Nanobody substitutions against an AfsR/SARP family regulator

One helical leucine of the target is held in two ways: a tyrosine of the starting nanobody packs against it and also hydrogen-bonds to its backbone. The target is an AfsR/SARP family transcriptional regulator from Micromonospora, possibly a single domain of it. All structures and binding effects here are computed predictions, not experimental findings.

Target: MGTPKQQLVLVMLALHGGRVVTTDALVDELWPEQPPRSAVANVRTYAGNLRRAFERQNGPTIVRLPGGYRIDLTDE

Starting nanobody: QVQLQESGGGLVQAGGSLRLSCAASGNTFSILGVGWYRQAPGKEREFVAGIGSLVTLYADSVKGRFTISRDNAKNTVYLQMNSLKPEDTAVYYCAAIVLPGLRTYWGQGTQVTVSS

Numbering is sequential along each chain rather than by an antibody scheme. The leucine is the target's Leu15, and its partner is the binder's Tyr37. Each mutant is made from and compared with the template, the best design so far.

1. With CDR3 tyrosine 105 changed to tryptophan, predicted affinity holds steady. Both rings pack against the target's Glu76, so the larger one finds no new partner. The template stays.

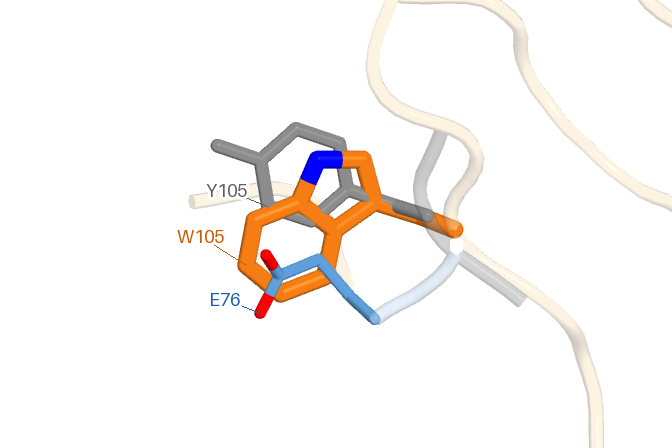
Tyrosine 105 to tryptophan beside Glu76, with the old side chain gray, the new one orange and target residues blue. The close-ups each come from a single predicted structure, whose polar contacts are dashed; only those that persist from model to model count as bonds in the text.

2. The modeled complex suggests that valine 34 to methionine (CDR1) with serine 53 to aspartate (CDR2) loosens binding. Either residue at 34 only grazes the target's Leu15, and neither at 53 makes steady contact. The binder's Leu102 even gains the target's Ile71, so the contacts leave the decline unexplained.

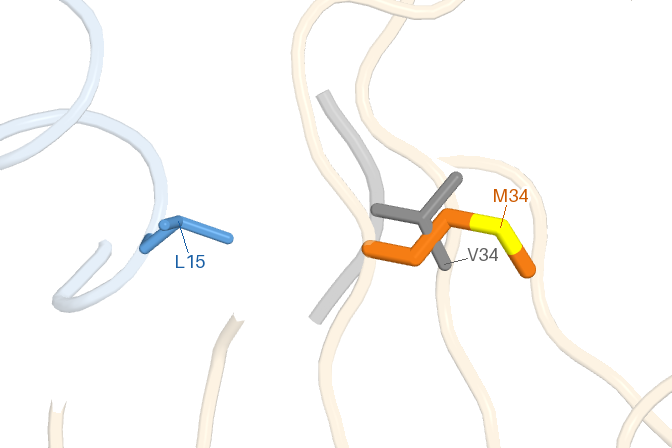
Valine 34 to methionine near the target's Leu15.

3. The tyrosine 105 to lysine mutant's predicted affinity increases, and it becomes the template. Lysine packs against the target's Glu76 as both aromatics do. Its positive charge plausibly suits this acidic end of the target, although no salt bridge appears.

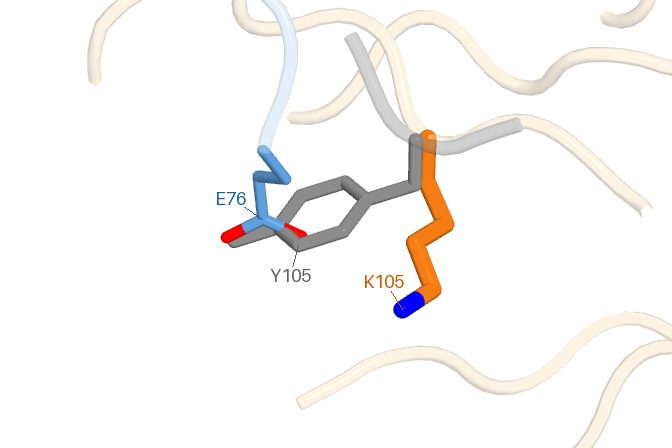
Tyrosine 105 to lysine beside the target's Glu76.

4. According to the prediction, leucine 102 to phenylalanine in CDR3 makes the binder worse at holding the target. The ring keeps leucine's hydrophobic partners, the target's Leu10, Phe54 and Pro60, while the binder's Ile97 gains the target's Leu73. A flat, rigid ring may simply fit this patch less well.

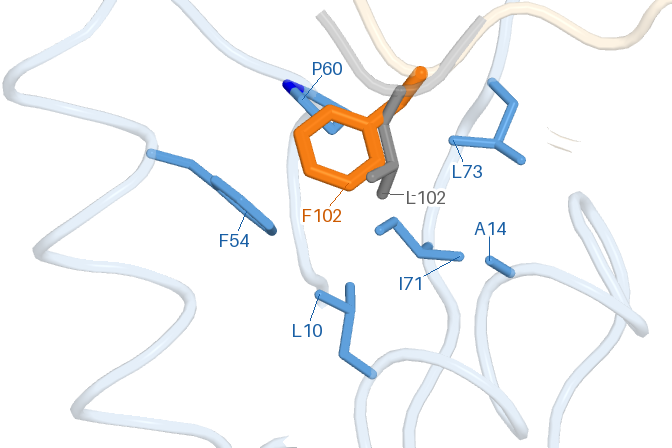
Leucine 102 to phenylalanine among the target's Leu10, Phe54, Pro60 and neighbors.

5. With leucine 102 and arginine 103 both changed to proline, predicted affinity falls sharply. Position 102 leaves its hydrophobic patch and only brushes the target's Thr74, while 103 trades Glu76 for Leu73. The binder shifts, gaining some packing elsewhere, but its Leu32 loses the target's Leu10 and Val11, and its Thr104 loses a backbone hydrogen bond to Thr74. Consecutive prolines probably force CDR3 out of shape.

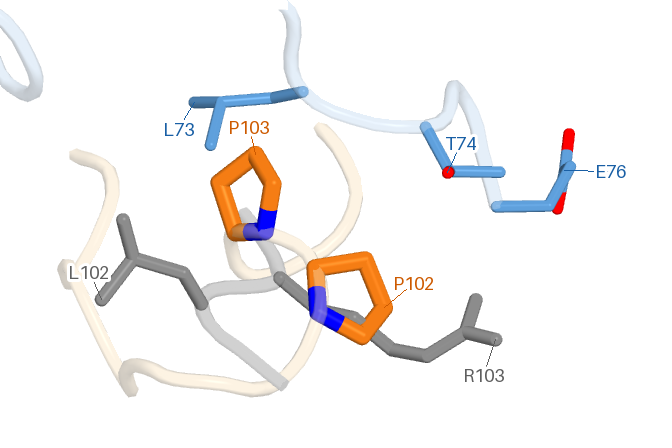
Leucine 102 and arginine 103 to proline near the target's Leu73, Thr74 and Glu76, with the old binder laid onto the new pose.

6. The model suggests that leucine 54 to methionine in CDR2 leaves binding essentially unchanged. Leucine only skims the target's Pro4 and methionine has no steady partner, so little seems at stake. The template stays.

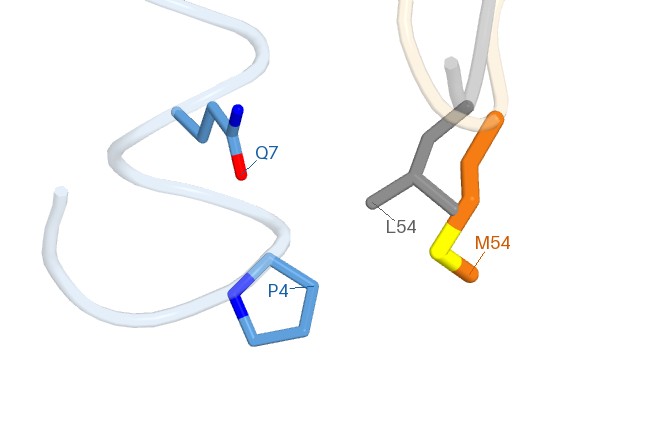
Leucine 54 to methionine near the target's Pro4 and Gln7.

7. For the mutant combining leucine 57 to tyrosine (CDR2) with arginine 103 to alanine, predicted affinity decreases. Tyrosine keeps the target's Met12 and Glu29 and adds Leu8 and His16. Alanine still touches Glu76 but removes a positive charge beside it, and the binder's Trp106 loses its hydrogen bond to the target's Asp75. Either substitution could be responsible; broader contact does not guarantee improvement.

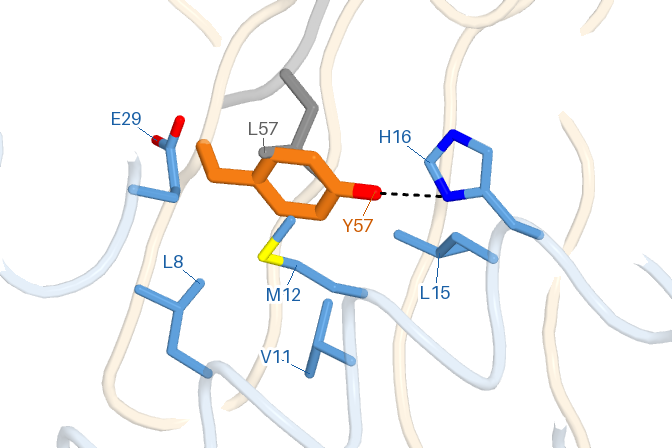
Leucine 57 to tyrosine among the target's Leu8, Met12, His16, Glu29 and neighbors.

8. Valine 34 to tyrosine with leucine 54 to methionine is predicted to make the binder much worse at holding the target. Tyr34, like valine, only grazes the target's Leu15, Met54 brushes Pro4 and Leu8, and the binder's Lys105 loses Glu76. Since Met54 alone is neutral, suspicion falls on the tyrosine, whose bulk may disturb the binder's own packing.

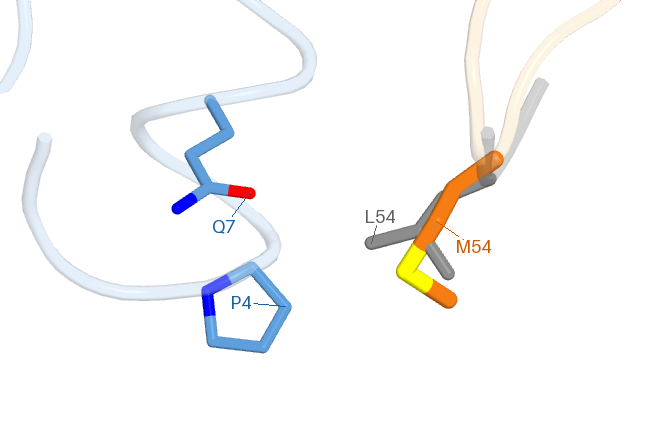
Leucine 54 to methionine near the target's Pro4 and Gln7.

9. When CDR1 leucine 32 becomes alanine, predicted affinity drops steeply. Leucine rests on the target's helical Leu10 and Val11; with alanine, the model cannot place the binder reliably. A methyl group is probably too small to cover this hydrophobic pair.

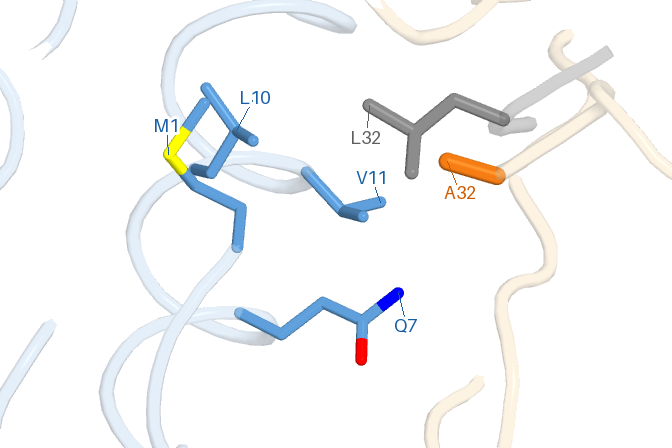
Leucine 32 to alanine near the target's Gln7, Leu10 and Val11.

10. The modeling suggests that glycine 52 to proline in CDR2 greatly loosens binding. Glycine lies just within reach of the target's Val11, while proline yields no trustworthy binding arrangement. Its ring may crowd the helix or impose a backbone shape that CDR2 cannot accept.

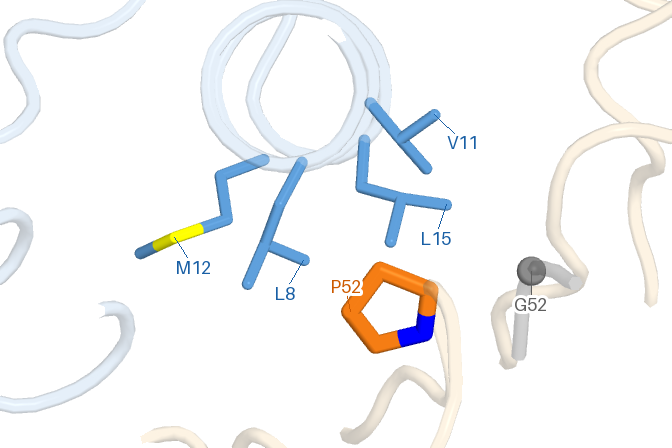
Glycine 52 to proline near the target's Leu8, Val11, Met12 and Leu15.

11. The CDR3 threonine 104 to arginine mutant's predicted affinity increases, making it the template, with Lys105 retained. Threonine offers backbone-to-backbone hydrogen bonds with the target's Thr74 and Glu76. Arginine keeps these, packs on Leu73 and Asp75, forms a salt bridge with Asp75 and hydrogen-bonds to the backbone of Gly17. Its long stem and charged tip appear well matched to these loops.

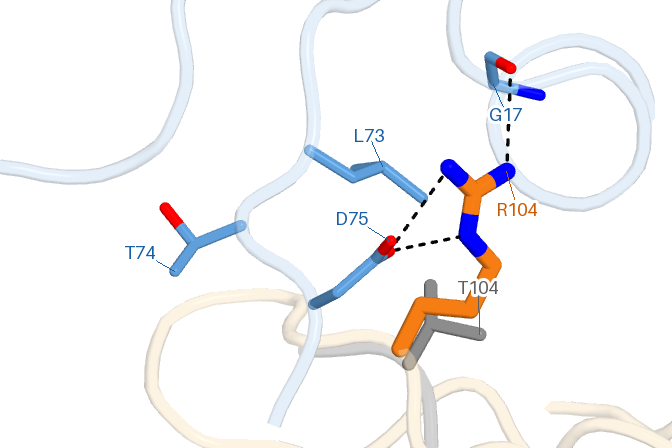
Threonine 104 to arginine among the target's Gly17, Leu73, Thr74 and Asp75.

12. According to the prediction, arginine 104 to histidine leaves the binder far worse at holding the target. The backbone pairing and Leu73 contact survive, but the salt bridge to the target's Asp75 goes, and the hydrogen bond to Gly17 is exchanged for one to the backbone of Ala14. Shorter and mostly uncharged, histidine seems a poor stand-in.

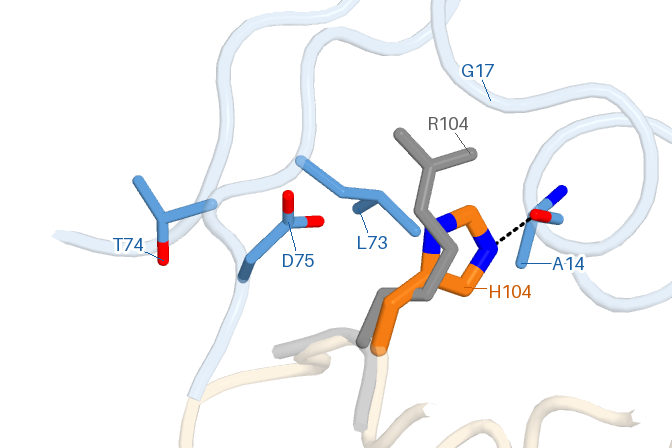
Arginine 104 to histidine among the target's Ala14, Gly17, Leu73 and Asp75.

13. With leucine 57 changed to valine, predicted affinity goes down. Valine still packs on the target's Met12 but no longer reaches Glu29, and the binder's Arg45 loses its backbone hydrogen bond to the target's Arg19. Leucine's extra length probably helps seat this side of the interface.

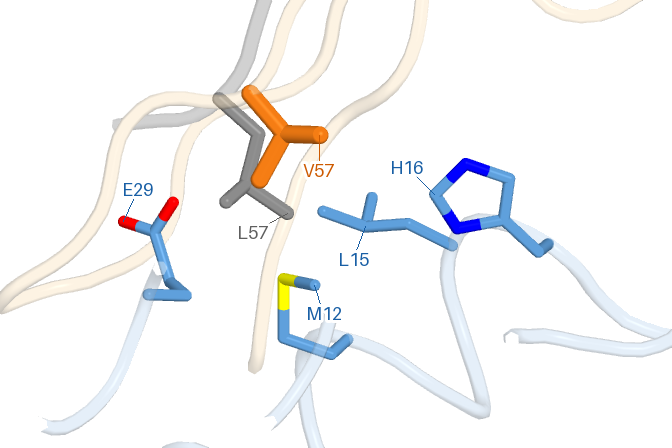
Leucine 57 to valine near the target's Met12, His16 and Glu29.

14. The modeled complex suggests that arginine 104 to glycine loosens binding. Position 104 loses all steady contact, including the backbone pairing, and the binder shifts. Its Leu32 releases the target's Leu10, its Leu102 releases Phe54, and its Arg45 releases Arg19. New packing on the target's Val11 and Leu15 may partly compensate, though the contacts do not clearly explain why glycine costs less than histidine.

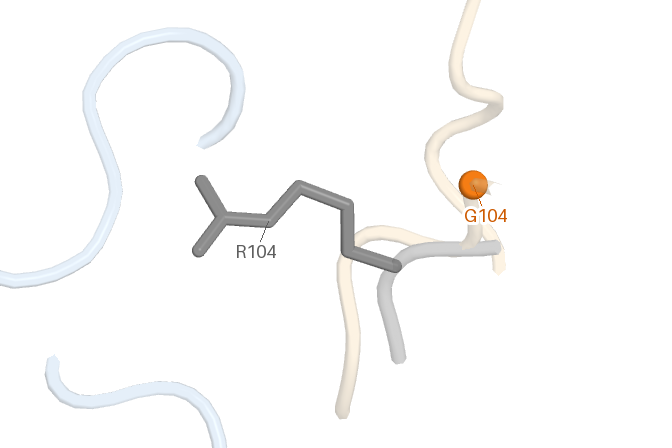
Arginine 104 to glycine, with the old binder laid onto the new pose and no target residue close enough to draw.

15. For the mutant pairing leucine 32 to phenylalanine with glycine 52 to serine, predicted affinity increases, and both substitutions join the template. Phenylalanine keeps the target's Leu10 and Val11, and serine packs on Val11 where glycine only grazes it. Fuller coverage of the helix may outweigh the binder's lost contacts, from Leu54 to Pro4, Val55 to Val11 and Leu102 to Leu73. Neither substitution is tested alone, so the gain belongs to the pair.

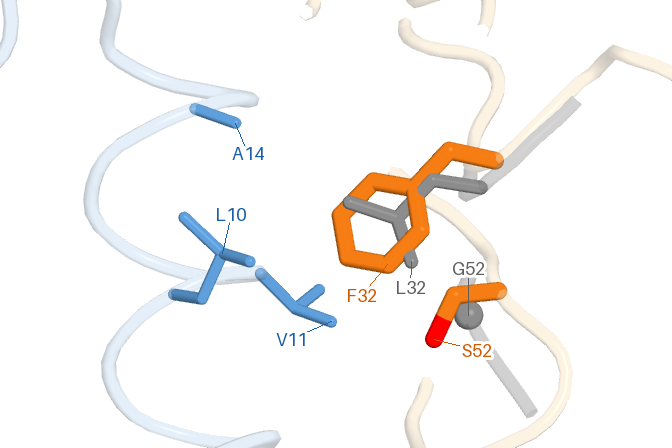
Leucine 32 to phenylalanine and glycine 52 to serine near the target's Leu10, Val11 and Ala14.

16. Glycine 101 to tyrosine in CDR3 with arginine 104 to glutamate is predicted to make the binder much worse at holding the target. Glycine brushes the target's Pro60, and tyrosine adds only glancing contact with its Gln57 and Asn58. Glutamate keeps the backbone pairing but loses Gly17 and puts a negative charge beside Asp75, which the binder's Trp106 also releases. Repulsion is a likely contributor, though the tyrosine may share the blame.

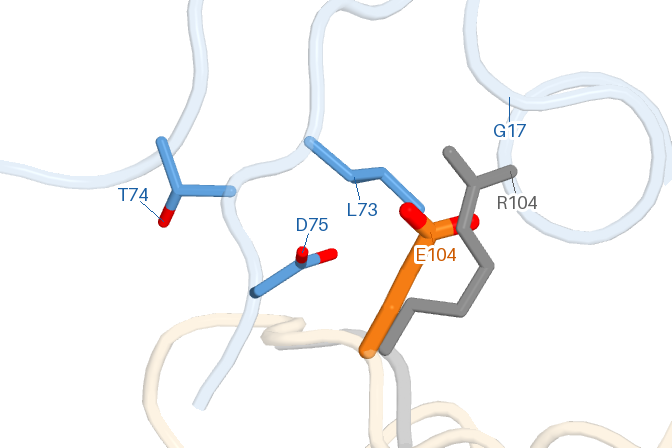
Arginine 104 to glutamate among the target's Gly17, Leu73, Thr74 and Asp75.

The best design is mutant 15, carrying Phe32, Ser52, Arg104 and Lys105. It is predicted to bind far better than the starting nanobody, with a confidently modeled interface.

Final nanobody: QVQLQESGGGLVQAGGSLRLSCAASGNTFSIFGVGWYRQAPGKEREFVAGISSLVTLYADSVKGRFTISRDNAKNTVYLQMNSLKPEDTAVYYCAAIVLPGLRRKWGQGTQVTVSS

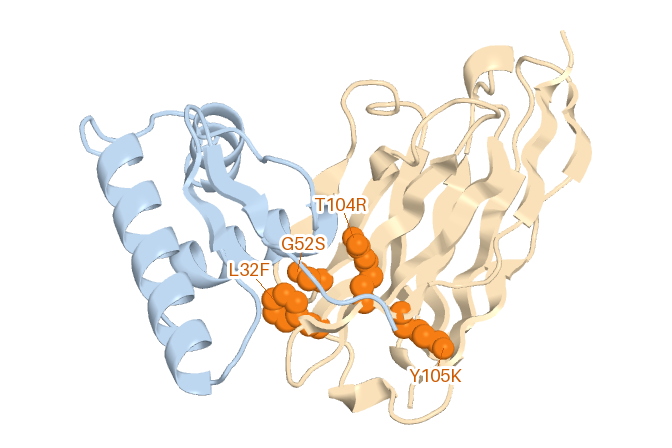
The final complex, with the target pale blue, the binder pale orange and side chains that differ from the start as orange spheres.

The predictions favor hydrophobic cover for the target's helices. That means a large nonpolar residue at binder position 32 over Leu10 and Val11, with phenylalanine best in combination with a small serine at 52. Leucine is preferred at 102, against Leu10, Phe54 and Pro60, and at 57, against Met12 and Glu29. The binder's Tyr37 and Phe47 hold Leu15, while its Glu44 and Arg45 engage Arg19, though none of these is varied.

At the target's acidic end, the predictions favor positive charge: arginine at 104, bridging to Asp75 while its backbone pairs with Thr74 and Glu76, and lysine at 105, although the final model shows no steady contact for it. They disfavor alanine at 32, proline at 52, valine at 57, phenylalanine at 102, consecutive prolines at 102 and 103, and histidine or glycine at 104. Glutamate at 104 and bulk at 34 also look unfavorable, though each appears only alongside another substitution.